Scientist: Which surface of ImuA, from Rhodobacterales, does this minibinder cover?

Target: MTLDRGRVHEACGSARRRLALMVAGALQGPIFWIRPSWMPVHLNPEGMVRLADPARLIFVTPKRPEDLLWTMEEVLRAGLAPLTVADLPEPPGLTAVRRLHLAAETGAAEGRCVPLGLLLTPGTGGAPGVETRWSLTPNHGENGHEAWVLDRLRARMQPEKTWQVTGGKGGPRLDSPGPRS

Starting binder: SLEKYFNGEKLNDEQIPIHEEFLKKFIKSGAYELADIILAWLVYTKGDIESYRKYYEILKEQKNVEIVEEFIN

Backbone model:
């Protein structure tokens, strides 16, 4: 699974934070993780270390909802972090997403890397104007076998698709479903 | 405490100039809360504020030194 850099994508589903860490593990350099101070969600350090080095994470915890997206814009525009994650209570509107894309373009042109923006949204997402939309949900077995279902819900010129995700020794593994997908 | 903003490891020699560039860019754009976080990590790494005194004084004028002051006091 590859997300285009220099663009803004959306991750939804109850395991969306795990998906963000999987993306972080595929990249090098600092990661900004923006989250609301009024609804904190703590990342599980034991699960996180298998996916991405926790030392890369910079947490920003704005007090106001409008500052979540503004903070993401400023980090993307700087063009120094390969990944910026915004953990949002709801999907942003189209104007906000367009601003984030412009900030990423500026960061890519003027910074040191081509930044990737990732919006985390509840439920099935719905942020208009995102480059792609993905859902990650748990699908663990009774014997503690850890598995997830990854869905590509939106991508330009690509159909919806589903994968099985397992947490193998070498990191997460993706398996295609049967021919119906 | 440290996990509130960053995961407690000091920056290595390759990371320091990148974070110094963050600090400068965030100050220039007026993103002072972001600059405060980055300055705090640089001060934590270096073990002193004096290398960054100019930037600390800028942030102090903007009343955005809450985070870095946890590390110098």

Colleague: It covers a largely hydrophobic patch of strands and neighbouring helices, bordered by charged residues. All structures and outcomes here are computed rather than measured, with each effect judged by comparing how the modelled interfaces score.

Scientist: What happens with isoleucine 18 to glutamate and phenylalanine 22 to leucine, in binder helix 2?

Colleague: The pair is predicted to bind far worse. Ile18 originally grazes target Leu80 and Arg112, while Phe22 nestles against target Pro30, Phe32 and Leu80. Lost hydrophobic contact may matter, but the variant cannot be placed reliably.

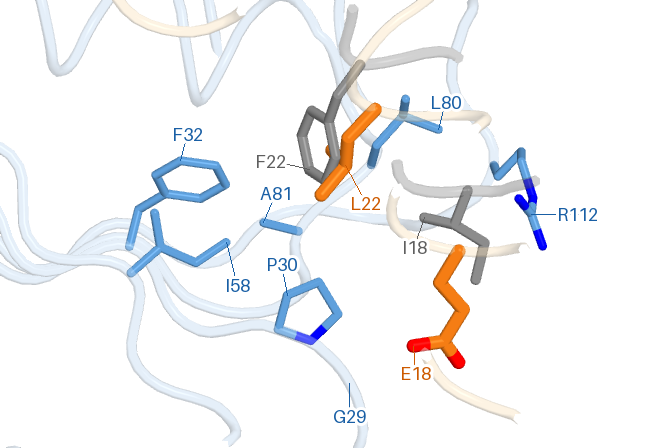
Isoleucine 18 to glutamate and phenylalanine 22 to leucine, old side chains gray and new orange, with target Pro30, Phe32 and Leu80 in blue. Only one of the repeated predictions is pictured each time, with dashes for its possible hydrogen bonds; the description keeps to bonds found in a majority of the models.

Scientist: And glutamate 9 to leucine, lysine 25 to proline and isoleucine 37 to methionine?

Colleague: Far inferior by the score, with no dependable binding arrangement. Beforehand, loop residue Glu9 lies near target Asp53, Lys25 hydrogen-bonds to target Ala78's backbone, and Ile37 touches target Val60. Proline could disrupt helix 2, though its effect is not isolated.

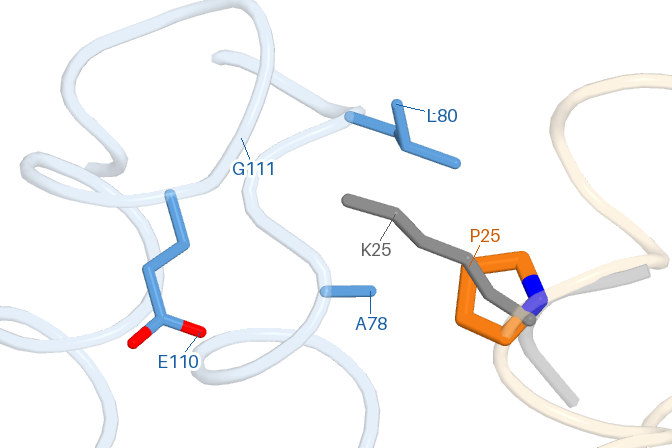
Lysine 25 to proline, near target Ala78 and Leu80.

Scientist: What about serine 29 to alanine with leucine 34 to isoleucine?

Colleague: They are predicted to be very harmful, and the binder's placement becomes uncertain. Alanine cannot make Ser29's hydrogen bond to target Glu74. In helix 3, Leu34 fits against target Phe32, Val60, Thr71 and Val75, where different branching may fit poorly.

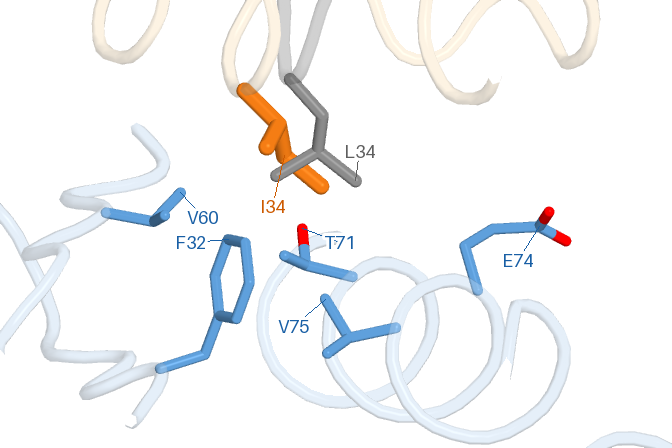
Leucine 34 to isoleucine, among target Phe32, Val60, Thr71 and Val75.

Scientist: How do glutamate 9 to alanine, proline 17 to alanine and phenylalanine 71 to tyrosine fare?

Colleague: This trial is superior by the score and becomes the best design so far. Ala9 rests on target Ala55, probably relieving repulsion from target Asp53, which now hydrogen-bonds to binder Gln15. Binder Tyr5 loses its backbone bond to target Phe59. Positions 17 and 71 make no lasting contact, though removing proline might steady helix 2.

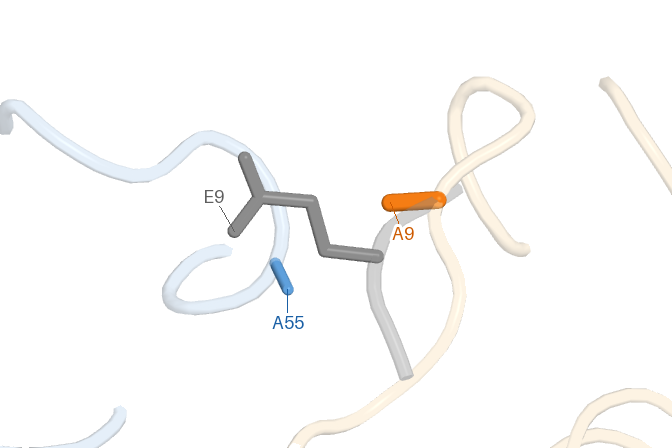
Glutamate 9 to alanine, beside target Ala55.

Scientist: On that design, what about asparagine 7 to phenylalanine, glutamate 21 to aspartate and alanine 31 to isoleucine?

Colleague: Predicted binding is much worse, and the binder shifts. In helix 1, Phe7 loses Asn7's contact with target Phe59. Asp21 keeps the salt bridge to target Arg112, and loop residue Ile31 adds target Trp70. Extra bulk may displace the binder.

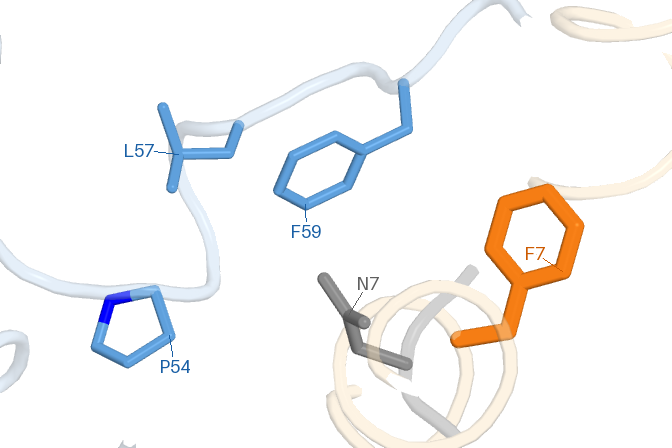
Asparagine 7 to phenylalanine, near target Pro54, Leu57 and Phe59.

Scientist: And phenylalanine 22 to leucine with tryptophan 41 to arginine?

Colleague: This is predicted to bind better, so both carry forward. In helix 3, Trp41 lies against target Ala55, Leu57 and Ile58. Arg41 still touches the last and hydrogen-bonds to the backbones of the other two, plausibly explaining the gain. Leu22 covers less than phenylalanine but retains target Phe32 and Leu80.

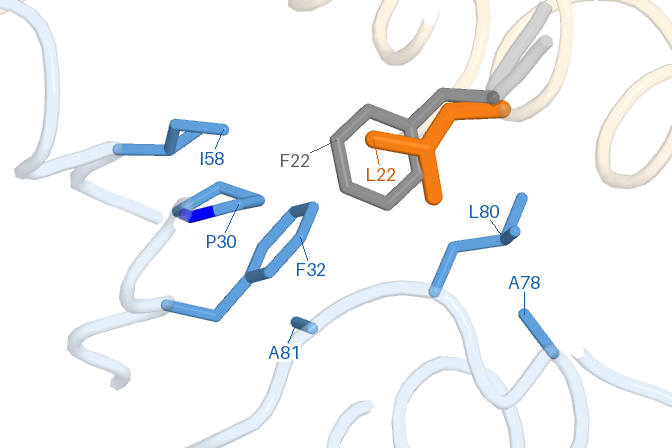
Phenylalanine 22 to leucine, near target Pro30, Phe32 and Leu80.

Scientist: What do asparagine 12 to lysine and histidine 19 to aspartate do?

Colleague: The result is inferior by the score. Loop residue Lys12 turns a glancing contact with target Asp53 into a salt bridge, but binder Gln15 loses its bond there. Asp19 gives up a light touch on target Ile58. The new charge pair apparently cannot offset the losses.

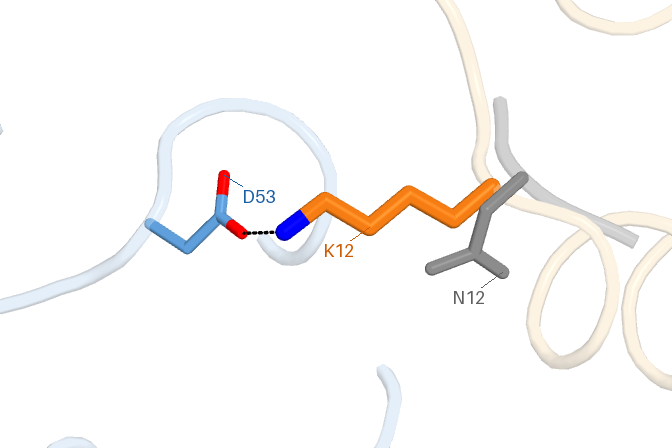
Asparagine 12 to lysine, beside target Asp53.

Scientist: How about glutamate 3 to asparagine, glutamate 21 to proline and isoleucine 37 to glutamate?

Colleague: Together they are predicted to be severely harmful, leaving no trustworthy arrangement. They remove the glutamates that pair with target Arg35 and Arg112. Proline may also distort helix 2, and Glu37 probably suits the target's nonpolar Val60 poorly.

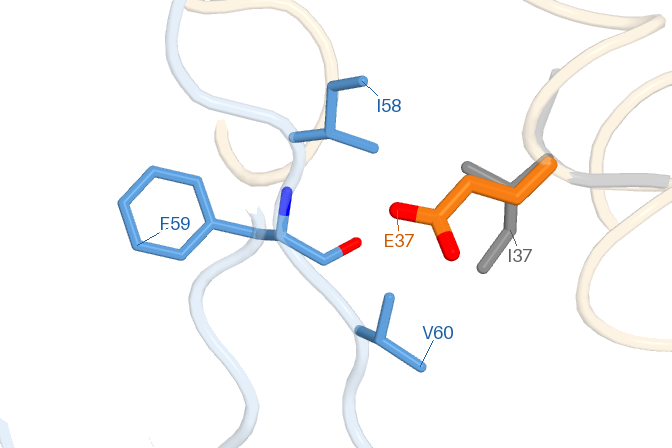
Isoleucine 37 to glutamate, overlaid on the earlier design's pose, near target Ile58, Phe59 and Val60.

Scientist: And phenylalanine 6 to tyrosine, alanine 9 to lysine and leucine 11 to tryptophan?

Colleague: That variant is predicted to bind worse. Phe6, in helix 1, sits among target Met48, Pro54, Leu57 and Phe59, while loop residues Ala9 and, faintly, Leu11 touch target Ala55. No replacement holds a steady contact, suggesting these larger, more polar groups fit badly.

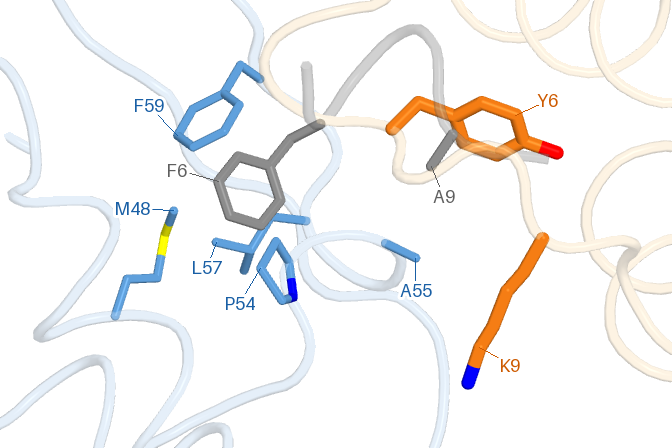
Phenylalanine 6 to tyrosine and alanine 9 to lysine, near target Met48, Pro54, Ala55 and Phe59.

Scientist: What about isoleucine 18 to glutamate with serine 51 to glutamate?

Colleague: They are predicted to be harmless, but are not kept. Ile18's packing against target Pro30 dwindles to a graze, and loop position 51 stays out of contact. Position 18 seems peripheral. Both substitutions from the first trial are thus tolerated separately in later designs, so that failure may reflect their combination or background.

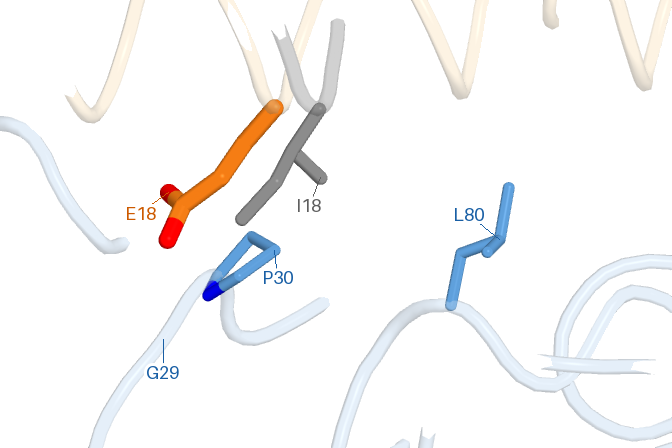
Isoleucine 18 to glutamate, near target Gly29, Pro30 and Leu80.

Scientist: How do alanine 9 to proline, glutamine 15 to asparagine and serine 29 to glycine fare?

Colleague: By the score, they are greatly inferior. Pro9 keeps target Ala55 but loses target Pro54, and helix 2 forfeits its hydrogen bonds to target Asp53 and Glu74. Asparagine may be too short, and glycine may loosen the helix.

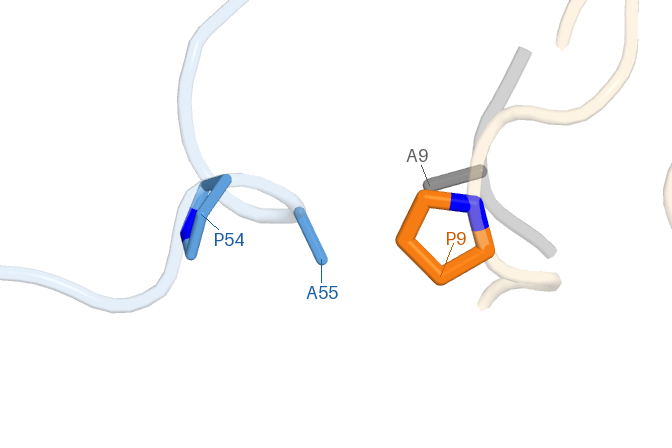
Alanine 9 to proline, beside target Pro54 and Ala55.

Scientist: And glutamate 3 to alanine with isoleucine 37 to valine?

Colleague: Predicted binding is about unchanged, so the best design so far stands. Ala3 loses the salt bridge to target Arg35, and the smaller Val37 only brushes target Val60. Neither original contact appears essential.

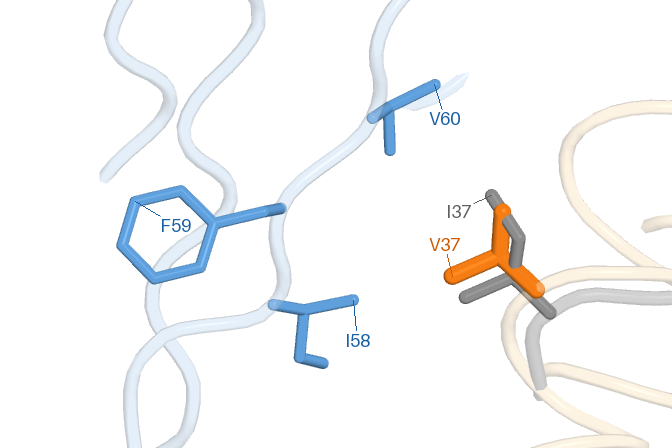
Isoleucine 37 to valine, near target Ile58, Phe59 and Val60.

Scientist: What follows from histidine 19 to arginine, phenylalanine 26 to leucine and alanine 31 to serine?

Colleague: The design is predicted to bind far worse. Arg19 gains a hydrogen bond to target Ala55's backbone, and Ser31 one to target Glu74. However, Phe26 in helix 2 presses against target Phe32 and Val75, whereas Leu26 merely skims target Ala78. The lost aromatic packing may outweigh the new bonds.

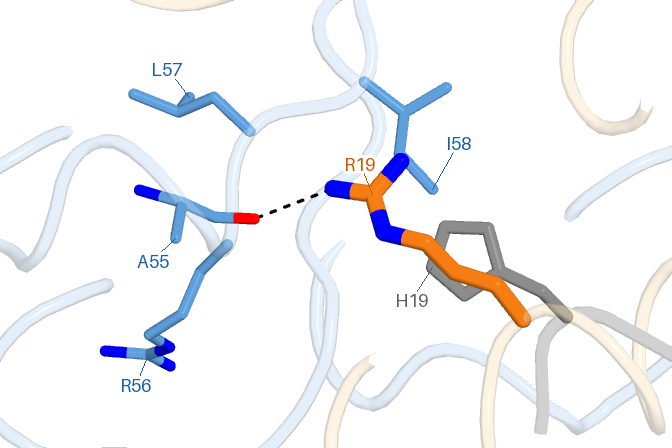
Histidine 19 to arginine, near target Ala55 and Ile58.

Scientist: What about serine 29 to threonine and asparagine 64 to phenylalanine?

Colleague: They are roughly level by the score and are not adopted. Thr29 stays near target Glu74 without serine's hydrogen bond, so that bond looks dispensable. Position 64, in helix 4, makes no steady contact either way.

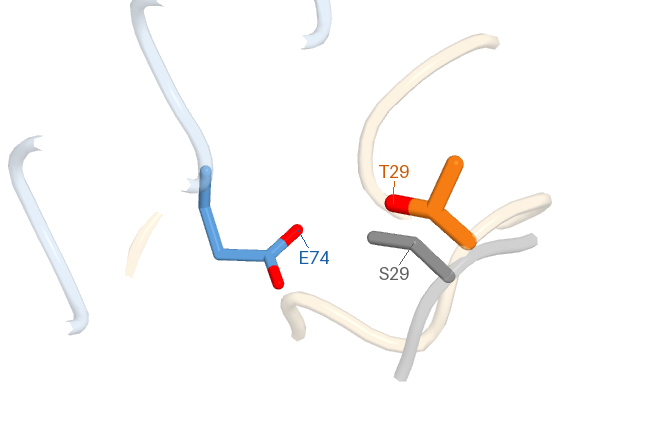
Serine 29 to threonine, beside target Glu74.

Scientist: And leucine 34 to phenylalanine with isoleucine 38 to leucine?

Colleague: These helix 3 substitutions are predicted to be very harmful. Phe34 trades target Val75 for target Trp70, while Leu38 keeps target Ile58 but loses target Phe32. Both remain hydrophobic, so shape probably matters here.

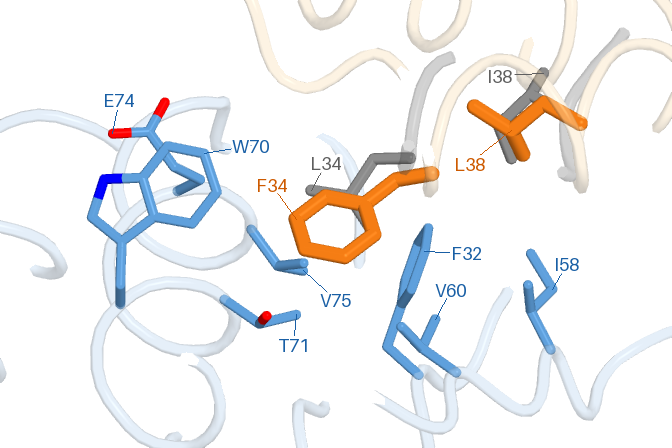
Leucine 34 to phenylalanine and isoleucine 38 to leucine, near target Phe32, Ile58, Trp70 and Val75.

Scientist: Which design is best overall?

Colleague: The one carrying Ala9, Ala17, Leu22, Arg41 and Tyr71. It is predicted to bind far better than the start, with a confidently modelled interface.

Final binder: SLEKYFNGAKLNDEQIAIHEELLKKFIKSGAYELADIILARLVYTKGDIESYRKYYEILKEQKNVEIVEEYIN

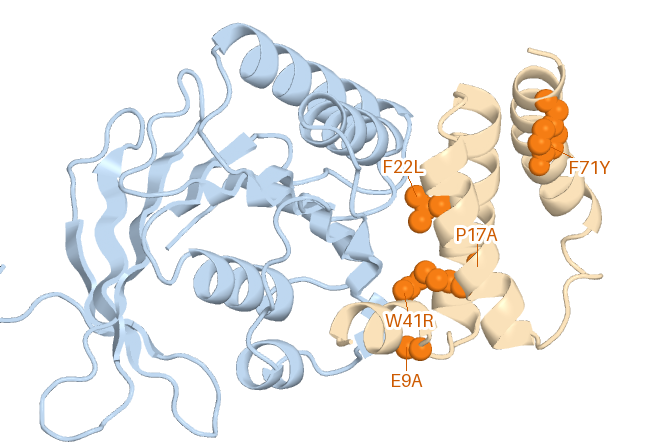
The final complex, with the target pale blue, the binder pale orange and side chains differing from the start as orange spheres.

Scientist: So what does this target want from a binder?

Colleague: The predictions favor a closely fitted hydrophobic centre: binder Phe26, Leu34 and Ile38, alongside Leu22, over target Phe32, Ile58, Val60, Val75 and Leu80. Around it, they favor binder Phe6 against target Met48 and Phe59, a small uncharged residue at 9, and hydrogen-bond donors at 15 and 41 that reach target Asp53 and the backbone of target Ala55 and Leu57. Binder positions 3, 18, 29 and 37 tolerate some change.

Because the substitutions come in groups, these individual roles are inferences. Still, the predictions argue against proline or glycine in helix 2, extra bulk at 6, 7 and 9, negative charge facing target Asp53 or Val60, and trading central packing for polar contacts at the rim.